Nanobody recognition of a pyruvate formate lyase activating enzyme

The target is pyruvate formate lyase activating enzyme from Methanosarcinaceae.

Target sequence: MDVNFGEVIPISTIDWHGKASVVLFLRGCPFRCPYCHNYEILTVPDMVDVKELEKKIENSLIFVSSVVFSGGEPLAQKNAIMHLASYAKKKKLFVGIHTNGYYPDVVEELMDLGLVDKFFIDVKAPLDDPEMYGKAIGYGKYSVVPDPVDVVEKVRRSLSIITEKGMEYELRTTAIRGFIGEPDDIAKIASSIAPYLSMSSATYVIQQGIPANAMDENMRDIVPFSRDEMLELAGRAHEFVDNVWIRTKEKGNEKVNFESN

Starting nanobody, numbered sequentially along its chain: QVQLQESGGGLVQPGGSLRLSCAASGSSSGLTAVGWYRQDPGKGRELVALIILGQPDFYAGSVKGRFTISRDNAKNTVYLEMSSLKPEDTAVYYCNAAFRNKKKELINFWGQGTQVTVSS

In silico complex, binder last:
């Protein structure tokens, strides 16, 4: 079995908070988010034997307790993910998946087979605003990008499946000044995901966008939000969601405390 | 090629403190991670704390808030400051240093271990 493979991070403490992980980046994605900083991973194939990825996992076993599948969109390669997640479970590793949520049937199958311990789902714009979602994923500029009406429906289905079956998960949004991530945008996103978070201890993470290497050259001059501005964004999300974290280059992962007393 | 020597273990009462040291000799070129593991007899080694270059330090949940890992580059030494020690912390503590070679392969080296015993 050949896998469209990007790269490995042998040891990471940032891709799954609280664990040390080996991270496998798979190539290919149905989206073309303008802020994506690794255009090559989205469009340039590099097919490798799945056994080489198994070796990369094995090489990290003494350092890590988990594997994280990331990249473009790892669920775009269903057979590869099923194989590698099964391998990881045989090695007694926790399995985490970074996904854009566009493949609810794959999400469901992974859960039904017990092959995933945590999903990290990107919510790129409000789930009730397909036009804004389309902007966030490059719809219209890139012919390969699916219809945003279909995209938001599939992301909702993924979230429903995950929340109804009691899976551990985290929802994430990348905040970029002047694009997706202004305070009102964050409030709208938080409002649209609140039904999926109200019955769990799941985390909503606002990620500081660093667009210096963005695929879209027009984004490369955008100044990232400061940490203080990120805390303000967290306050907007907290209007709808209780458990909010920020992720910044300055301090990494931080749970935001909203109690004034 | 890289040699690691642990020191600082010993017998301490519950609630006490110890500082472990891991002195390294040899090249540090390609250093990726360095840290501490511990092992009870007949069990596998458990990761305790890890410095990963360019990333936040890692602590196992059982030691977070009580242990602090640090590195002195000038002395080529890694430290584990252990406080509020519990009987459950009793183990042989091992230092490990991980490197990426020129082929980007991850290789690692272990020290000989130092015993920590927490007993009243």
């Amino acid at each position: 079995m050949d896998v469209n493979f990007g790269e490995v991070i042998p040891i990471s403490t940032i891709d799954w908070h609280g664990k040390a992980s080996v991270v496998l980046f798979l190539r290919g994605c149905p989206f073309r988010c303008p802020y994506c900083h690794n255009y090559e991973i989205l469009t340039v194939p590099d097919m490798v034997d799945v056994k080489e990825l198994e070796k990369k996992i094995e090489n990290s076993l003494i350092f890590v307790s988990s594997v994280v599948f990331s990249g473009g969109e790892p669920l775009a390669q269903k057979n590869a993910i099923m194989h590698l997640a099964s391998y990881a479970k045989k090695k007694k590793l926790f399995v985490g998946i970074h996904t854009n949520g566009y493949y609810p049937d794959v999400v469901e199958e992974l859960m039904d087979l017990g092959l995933v311990d945590k999903f990290f789902i990107d919510v790129k714009a409000p789930l009730d605003d397909p036009e804004m979602y389309g902007k966030a994923i490059g719809y219209g500029k890139y012919s390969v990008v699916p219809d945003p009406v279909d995209v938001v429906e599939k992301v909702r289905r993924s979230l429903s499946i995950i929340t109804e079956k009691g899976m551990e998960y985290e929802l994430r949004t990348t905040a970029i000044r002047g694009f997706i991530g202004e305070p009102d945008d964050i409030a709208k996103i938080a409002s649209s995901i609140a039904p999926y978070l109200s019955m769990s201890s799941a985390t909503y993470v606002i990620q500081q966008g660093i667009p210096a290497n963005a695929m879209d050259e027009n984004m490369r001059d955008i100044v990232p939000f400061s940490r203080d501005e990120m805390l303000e964004l967290a306050g907007r999300a907290h209007e709808f969601v209780d458990n909010v974290w920020i992720r910044t280059k300055e301090k990494g992962n931080e749970k935001v405390n909203f109690e004034s007393n | 090629q890289v040699q690691l020597q642990e020191s600082g273990g010993g017998l301490v009462q519950p609630g006490g403190s110890l500082r472990l040291s891991c002195a390294a000799s040899g090249s540090s070129s390609g250093l990726t991670a360095v840290g501490w593991y511990r092992q009870d007899p007949g069990k596998g080694r458990e990761l305790v704390a890890l410095i990963i270059l360019g990333q936040p330090d890692f602590y196992a949940g059982s030691v977070k808030g009580r242990f602090t890992i640090s590195r002195d580059n000038a002395k080529n030494t890694v430290y584990l400051e252990m406080s509020s020690l519990k009987p459950e912390d009793t183990a042989v503590y091992y230092c490990n240093a991980a490197f990426r070679n020129k082929k980007k392969e991850l290789i690692n080296f272990w020290g000989q271990g130092t015993q920590v015993t927490v007993s009243s």

All structures and changes in binding described here come from computer prediction, and none has been measured at the bench.

1. With R100I/L106G, the modelled interaction gets much weaker. In the parent sequence, Arg100 of the binder's CDR3 hydrogen-bonds to the backbone of target Val8 and rests against Pro10, while nearby Leu106 touches target Pro10 and Phe63. Isoleucine cannot make that side-chain hydrogen bond, and glycine has no side chain to cover the two rings. The candidate has no reliable bound position, so neither loss can be singled out as the cause. The starting sequence remains the parent.

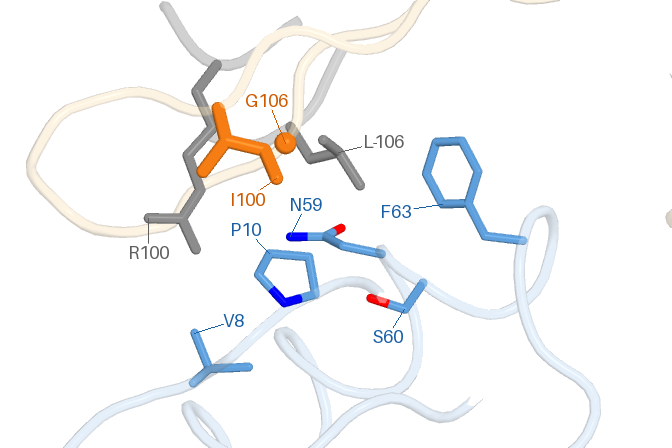
The R100I and L106G sites with target Val8, Pro10 and Phe63, showing old side chains in gray, new ones in orange and target residues in blue. Each close-up shows one of several predicted models, with close polar atoms joined by dashes; only those that persist from model to model count as bonds in the text.

2. The single replacement L106I also weakens the modelled interaction sharply, and is dropped. Isoleucine is as large and as nonpolar as leucine, but branches one carbon closer to the backbone. That shape may fit poorly against target Pro10 and Phe63 in this sequence, although the complex is too uncertain to show a specific defect.

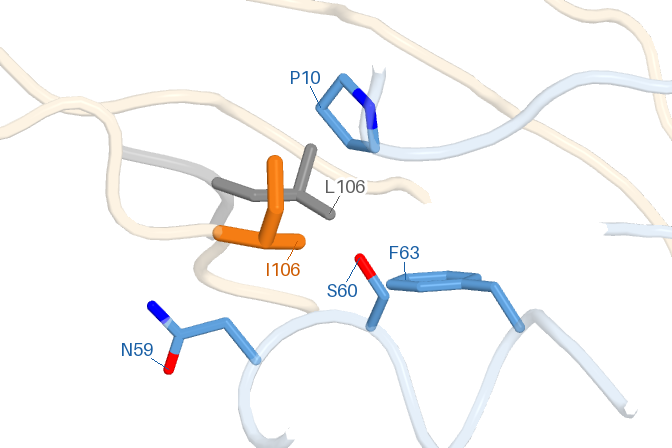
L106I beside target Pro10, Asn59, Ser60 and Phe63.

3. Q55Y/L106H gives a far weaker modelled interaction. Gln55, in the binder's CDR2, hydrogen-bonds to the backbone of target Ile11 and Thr13, and a rigid tyrosine ring is unlikely to reproduce the geometry of its amide. Histidine meanwhile brings a polar ring to the nonpolar site that Leu106 occupies. Either could be harmful, and no dependable arrangement emerges to tell them apart. The parent sequence stands.

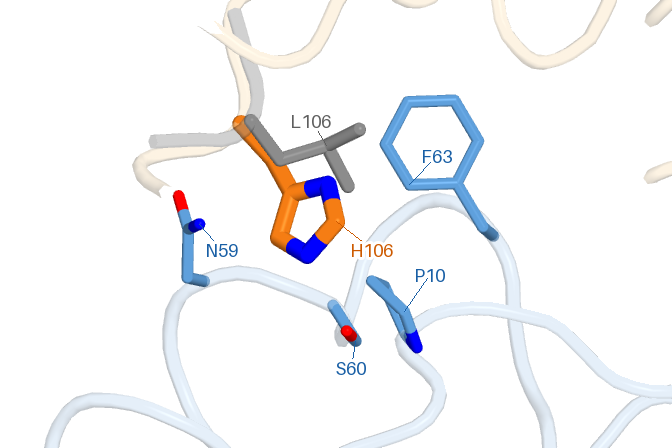
L106H near target Pro10 and Phe63, with the variant laid onto the earlier design's pose.

4. The next candidate carries I52T/Q55Y/P56T, and the modelled interaction falls off steeply. All three positions belong to CDR2 and face one target loop. Ile52 lies against target Ile11 and Thr13, Gln55 bonds to their backbone, and Pro56 touches Ile14 while its own backbone hydrogen-bonds to Thr13. The replacements remove nonpolar surface, an amide and proline's conformational restraint together, which plausibly explains why the binder cannot be placed with confidence. None is kept.

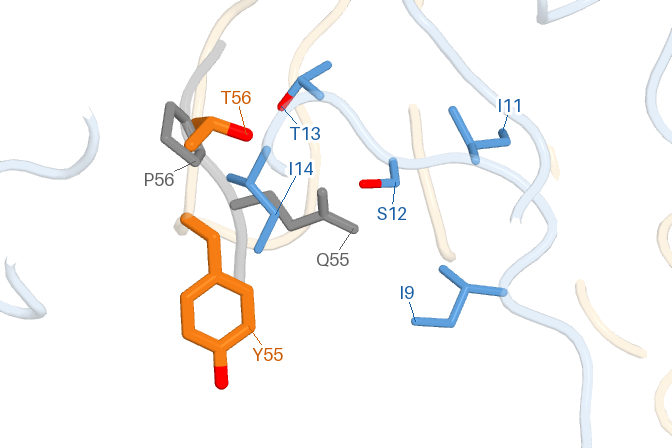
Q55Y and P56T along target Ile11 to Ile14, with the variant superimposed on the earlier design's pose.

5. Under I52E/F58W/N108Y, the modelled interaction becomes much weaker. Glutamate puts a charge where Ile52 meets target Ile11 and Thr13, and burying an unpaired charge is generally costly. Tryptophan enlarges CDR2 residue Phe58, which sits against target Thr13 and Lys19, and tyrosine enlarges CDR3 residue Asn108 beside target Phe63. Charge and crowding are both possible causes, but there is no trustworthy structure in which to check them. The parent is unchanged.

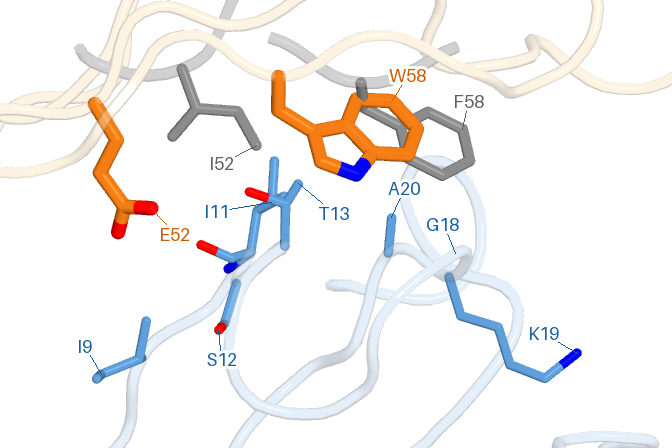
I52E and F58W with target Ile11, Thr13, Lys19 and Ala20.

6. I52V alone makes the modelled interaction much stronger. Valine keeps isoleucine's branched, nonpolar character with one carbon fewer, and it still meets target Ile11 and Thr13. Elsewhere, binder Asn108 gains a contact with target Ile62. The smaller side chain may let the whole binder settle more comfortably, though the contacts change too little to explain so large an effect. This candidate becomes the parent sequence.

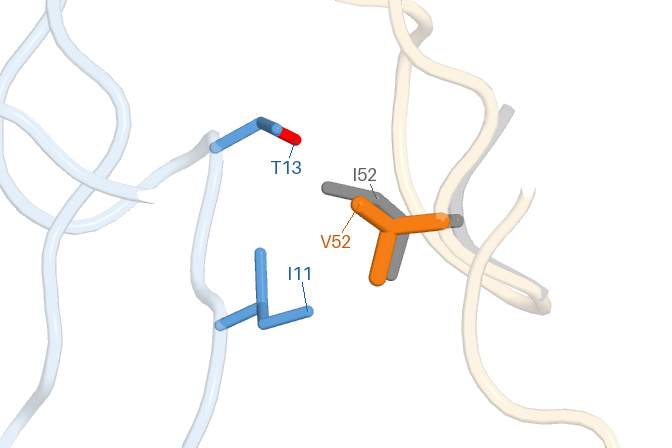
I52V next to target Ile11 and Thr13.

7. Adding A33V/F58V/L106I to the new parent leaves the modelled interaction weaker. In CDR1, Val33 makes real contact with target Ile11, which alanine only grazes. Phe58 lies against target Lys19 and Ala20 in this parent, whereas Val58 meets Thr13, Gly18 and Lys19. Ile106 retains leucine's partners, Pro10 and Phe63. Binder Gln55 now touches target Ile14 but loses its hydrogen bond to the Ile11 backbone. These mixed changes identify no single cause, and the set is discarded.

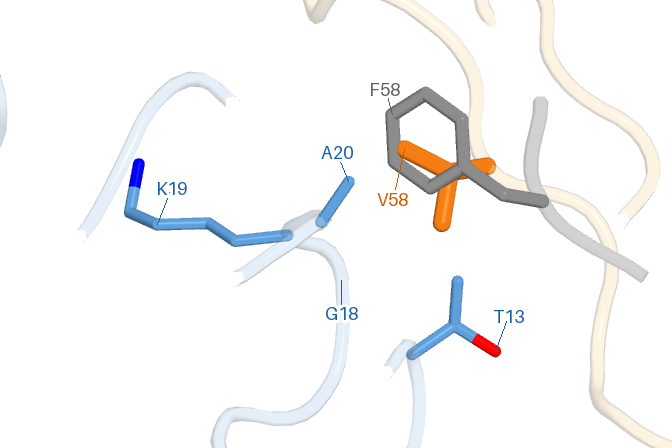
F58V among target Thr13, Gly18, Lys19 and Ala20.

8. The modelled interaction gets stronger with R100I/L106I. In the current parent, Arg100 touches target Pro10 without its earlier hydrogen bond to Val8, so isoleucine can preserve the contact at little apparent cost. Ile106 keeps Pro10 and Phe63 and extends to target Ile11, Asn59 and Ser60, spanning the loop and the neighboring helix. Binder Lys104 also reaches target Val8, while Val52 draws away from Thr13. Since L106I appears in weaker candidates too, its value probably depends on its surroundings, and the gain belongs to the pair. Both replacements are carried forward.

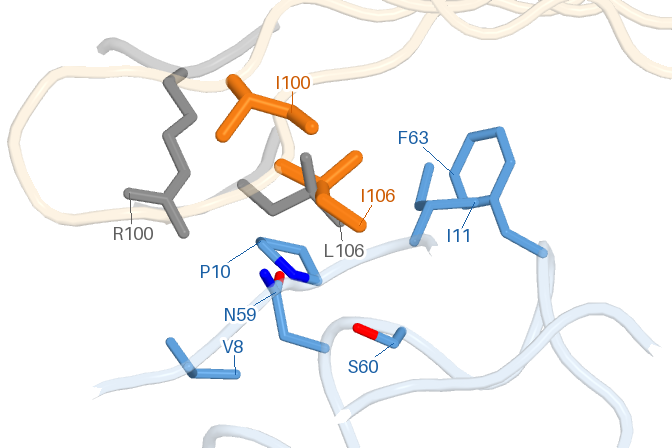
R100I and L106I with target Val8, Pro10, Ile11, Asn59, Ser60 and Phe63.

9. L50Y/P56I produces a far weaker modelled interaction. Leu50, at the base of CDR2, touches target Phe63, and a tyrosine may be too long for that space. Isoleucine at 56 could in principle still cover target Ile14, but it lacks the ring that may hold the binder's backbone ready to bond with Thr13. Both explanations are tentative, because the prediction yields no convincing complex. Neither replacement is retained.

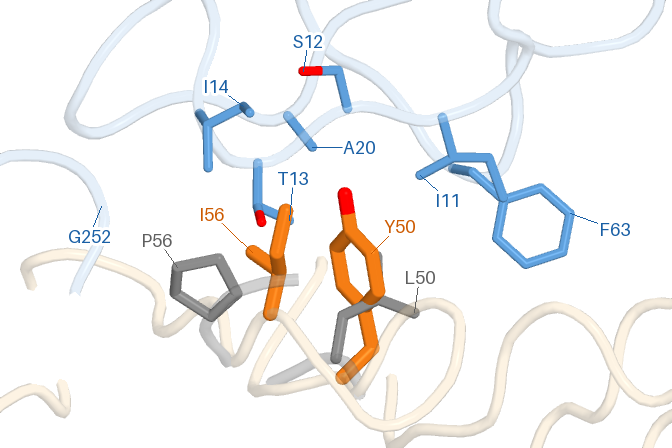
L50Y and P56I near target Thr13, Ile14 and Phe63, with the variant placed on the earlier design's pose.

10. For V52S/P56V, the result is again a much weaker modelled interaction. Val52 only brushes target Ile11 and Thr13 in this parent, and serine is smaller still and polar. Valine at 56 removes the proline that meets target Thr13 and Ile14. The binder's placement becomes uncertain, as it does whenever position 52 is made polar or Pro56 is replaced, although none of those changes is tested alone. The parent sequence is kept.

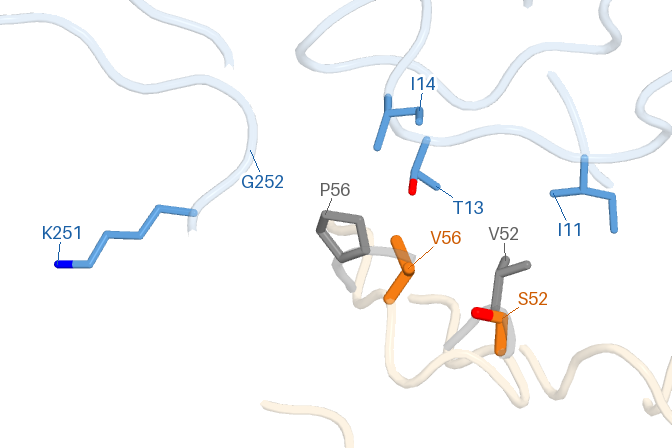
V52S and P56V beside target Ile11, Thr13 and Ile14.

11. Two CDR3 replacements, N96F/N108T, weaken the modelled interaction. Both asparagines touch target Phe63, as do their successors, so the new aromatic ring finds no additional partner. Meanwhile, framework residue Tyr37 loses its nonpolar contact with target Ile62, and binder Ala98 parts from Phe63. The bulk of Phe96 may be pushing the helix away from these neighbors, but a contribution from Thr108 cannot be excluded. The pair is set aside.

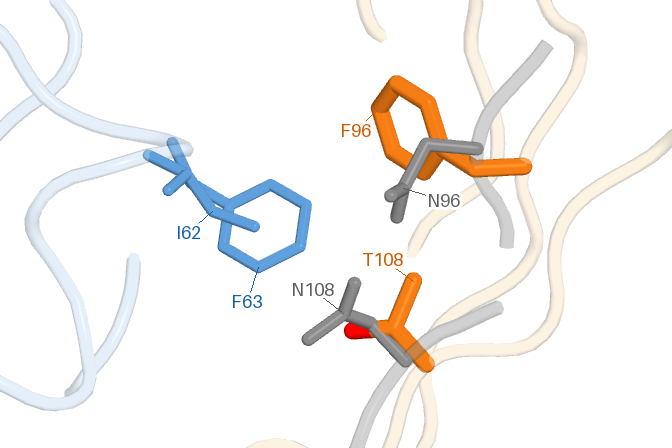
N96F and N108T with target Ile62 and Phe63.

12. With T32D/F58V/I107T, the modelled interaction grows stronger. Neither position 32 in CDR1 nor position 107 in CDR3 touches the target consistently, before or after, so any effect of their greater polarity is presumably indirect. Val58 keeps the contacts that Phe58 now makes with target Thr13 and Lys19, and gives up Gly18. Binder Val52 regains Thr13, and Ile100 reaches Ile11. Gln55 loses its hydrogen bond to the Ile11 backbone, which suggests that this bond is dispensable. F58V is also part of the weaker candidate 7 and cannot take the credit alone. All three replacements enter the parent sequence.

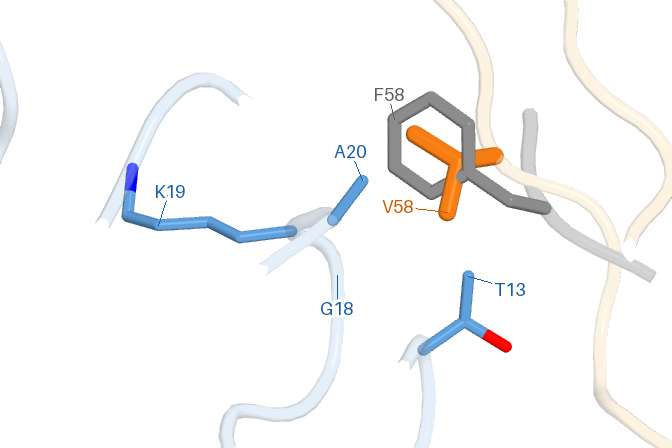
F58V with target Thr13, Gly18, Lys19 and Ala20.

13. L50I/A98P makes the modelled interaction much weaker. Leu50 lies at the edge of contact with target Ile11, Ala20 and Phe63, whereas Ile50 presses on Phe63. In CDR3, Pro98 keeps alanine's contact with Phe63 and adds Ile11. However, the binder's Ile100 and Ile106 both lose Ile11. Proline may distort the base of CDR3, so that local gains come at the expense of packing farther along the loop. The parent is retained.

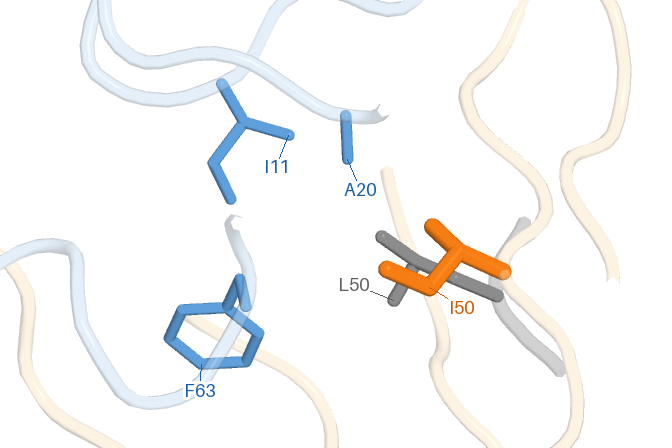
L50I near target Ile11, Ala20 and Phe63.

14. A weaker modelled interaction follows A33W/V52L. Tryptophan reaches target Ile11 and Phe63, and leucine extends position 52 from Thr13 to Ile11 and Ser12. Binder Leu50 also gains Ile11. Yet Tyr37 shifts both its hydrogen bond and its nonpolar contact from target Ile62 to Phe63, and Ala98 loses Phe63. The added bulk appears to move the binder along the helix, giving new contacts but a poorer overall fit. These replacements are not adopted.

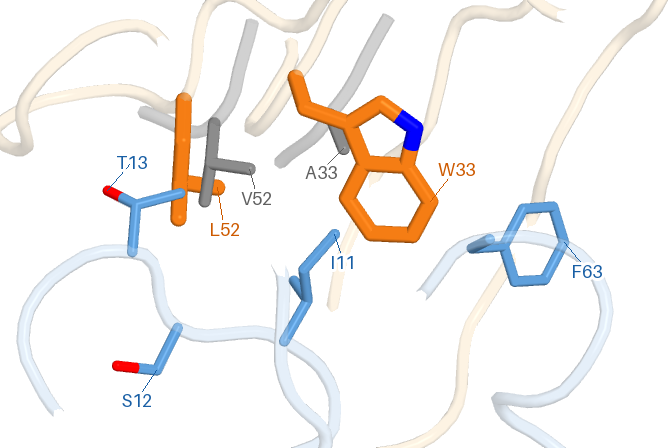
A33W and V52L with target Ile11, Ser12, Thr13 and Phe63.

15. A33S/N108H yields a weaker modelled interaction. Ser33, like alanine, only skims target Ile11, and His108 meets Phe63 as asparagine does. Binder Val58 picks up target Gly18, while Ile106 loses Ser60. These small shifts do not clearly account for the result, though a hydroxyl beside nonpolar Ile11 may be unfavorable. The parent sequence stays.

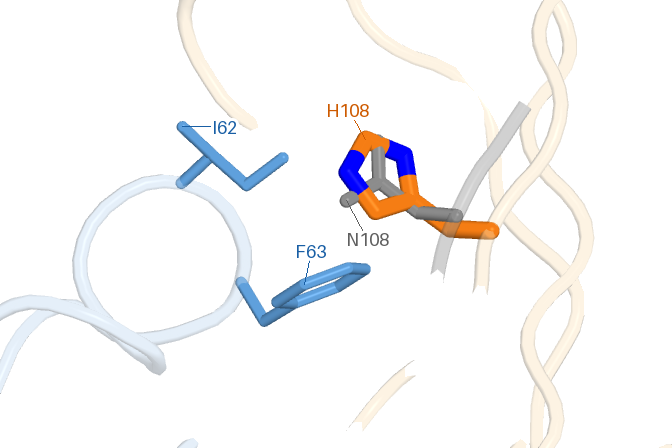
N108H beside target Ile62 and Phe63.

The best design overall is candidate 12, which carries T32D/I52V/F58V/R100I/L106I/I107T. Its interface is predicted with confidence, and its modelled interaction is much stronger than that of the starting nanobody.

Final sequence: QVQLQESGGGLVQPGGSLRLSCAASGSSSGLDAVGWYRQDPGKGRELVALIVLGQPDVYAGSVKGRFTISRDNAKNTVYLEMSSLKPEDTAVYYCNAAFINKKKEITNFWGQGTQVTVSS

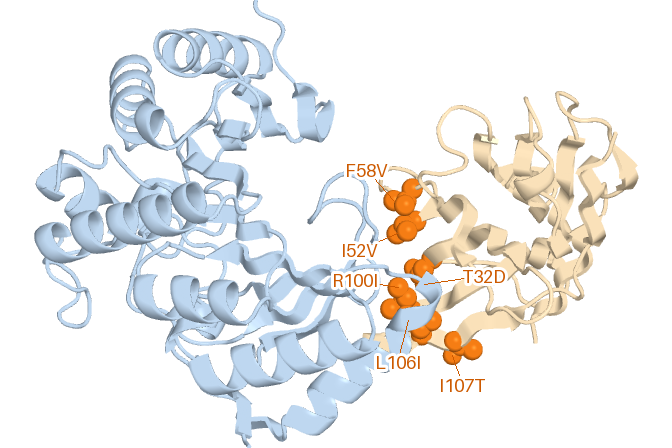
The whole final complex, with the target in pale blue, the binder in pale orange and the side chains that differ from the start as orange spheres.

Along the target loop from Pro10 to Ile14, the predictions favor compact nonpolar side chains supported by hydrogen bonds. Valine at binder position 52 has the clearest support, being the only improvement made in isolation. Gln55 bonds to the backbone and side chain of target Thr13, Pro56 adds a backbone hydrogen bond, and both cover Ile14. Val58 suffices against Thr13 and Lys19. In CDR3, isoleucines at 100 and 106 are favored as a pair over Pro10 and Ile11, with Ile106 bridging to Ser60 and Phe63 and Lys104 lying against Val8 and Pro10.

At the target helix, the predictions favor keeping framework Tyr37 hydrogen-bonded to the Ile62 backbone, with its ring and that of Trp110 against the Ile62 side chain. Target Phe63 is best served by the modest side chains of Asn96, Ala98 and Asn108. Candidates fare worse when they make position 52 polar, replace Gln55 or Pro56, put proline at 98, or introduce large rings at 33, 50, 96 or 108, although each of these is seen only alongside other replacements. Extra contact is not in itself favored, particularly when it displaces existing packing against target Ile11, Ile62 or Phe63.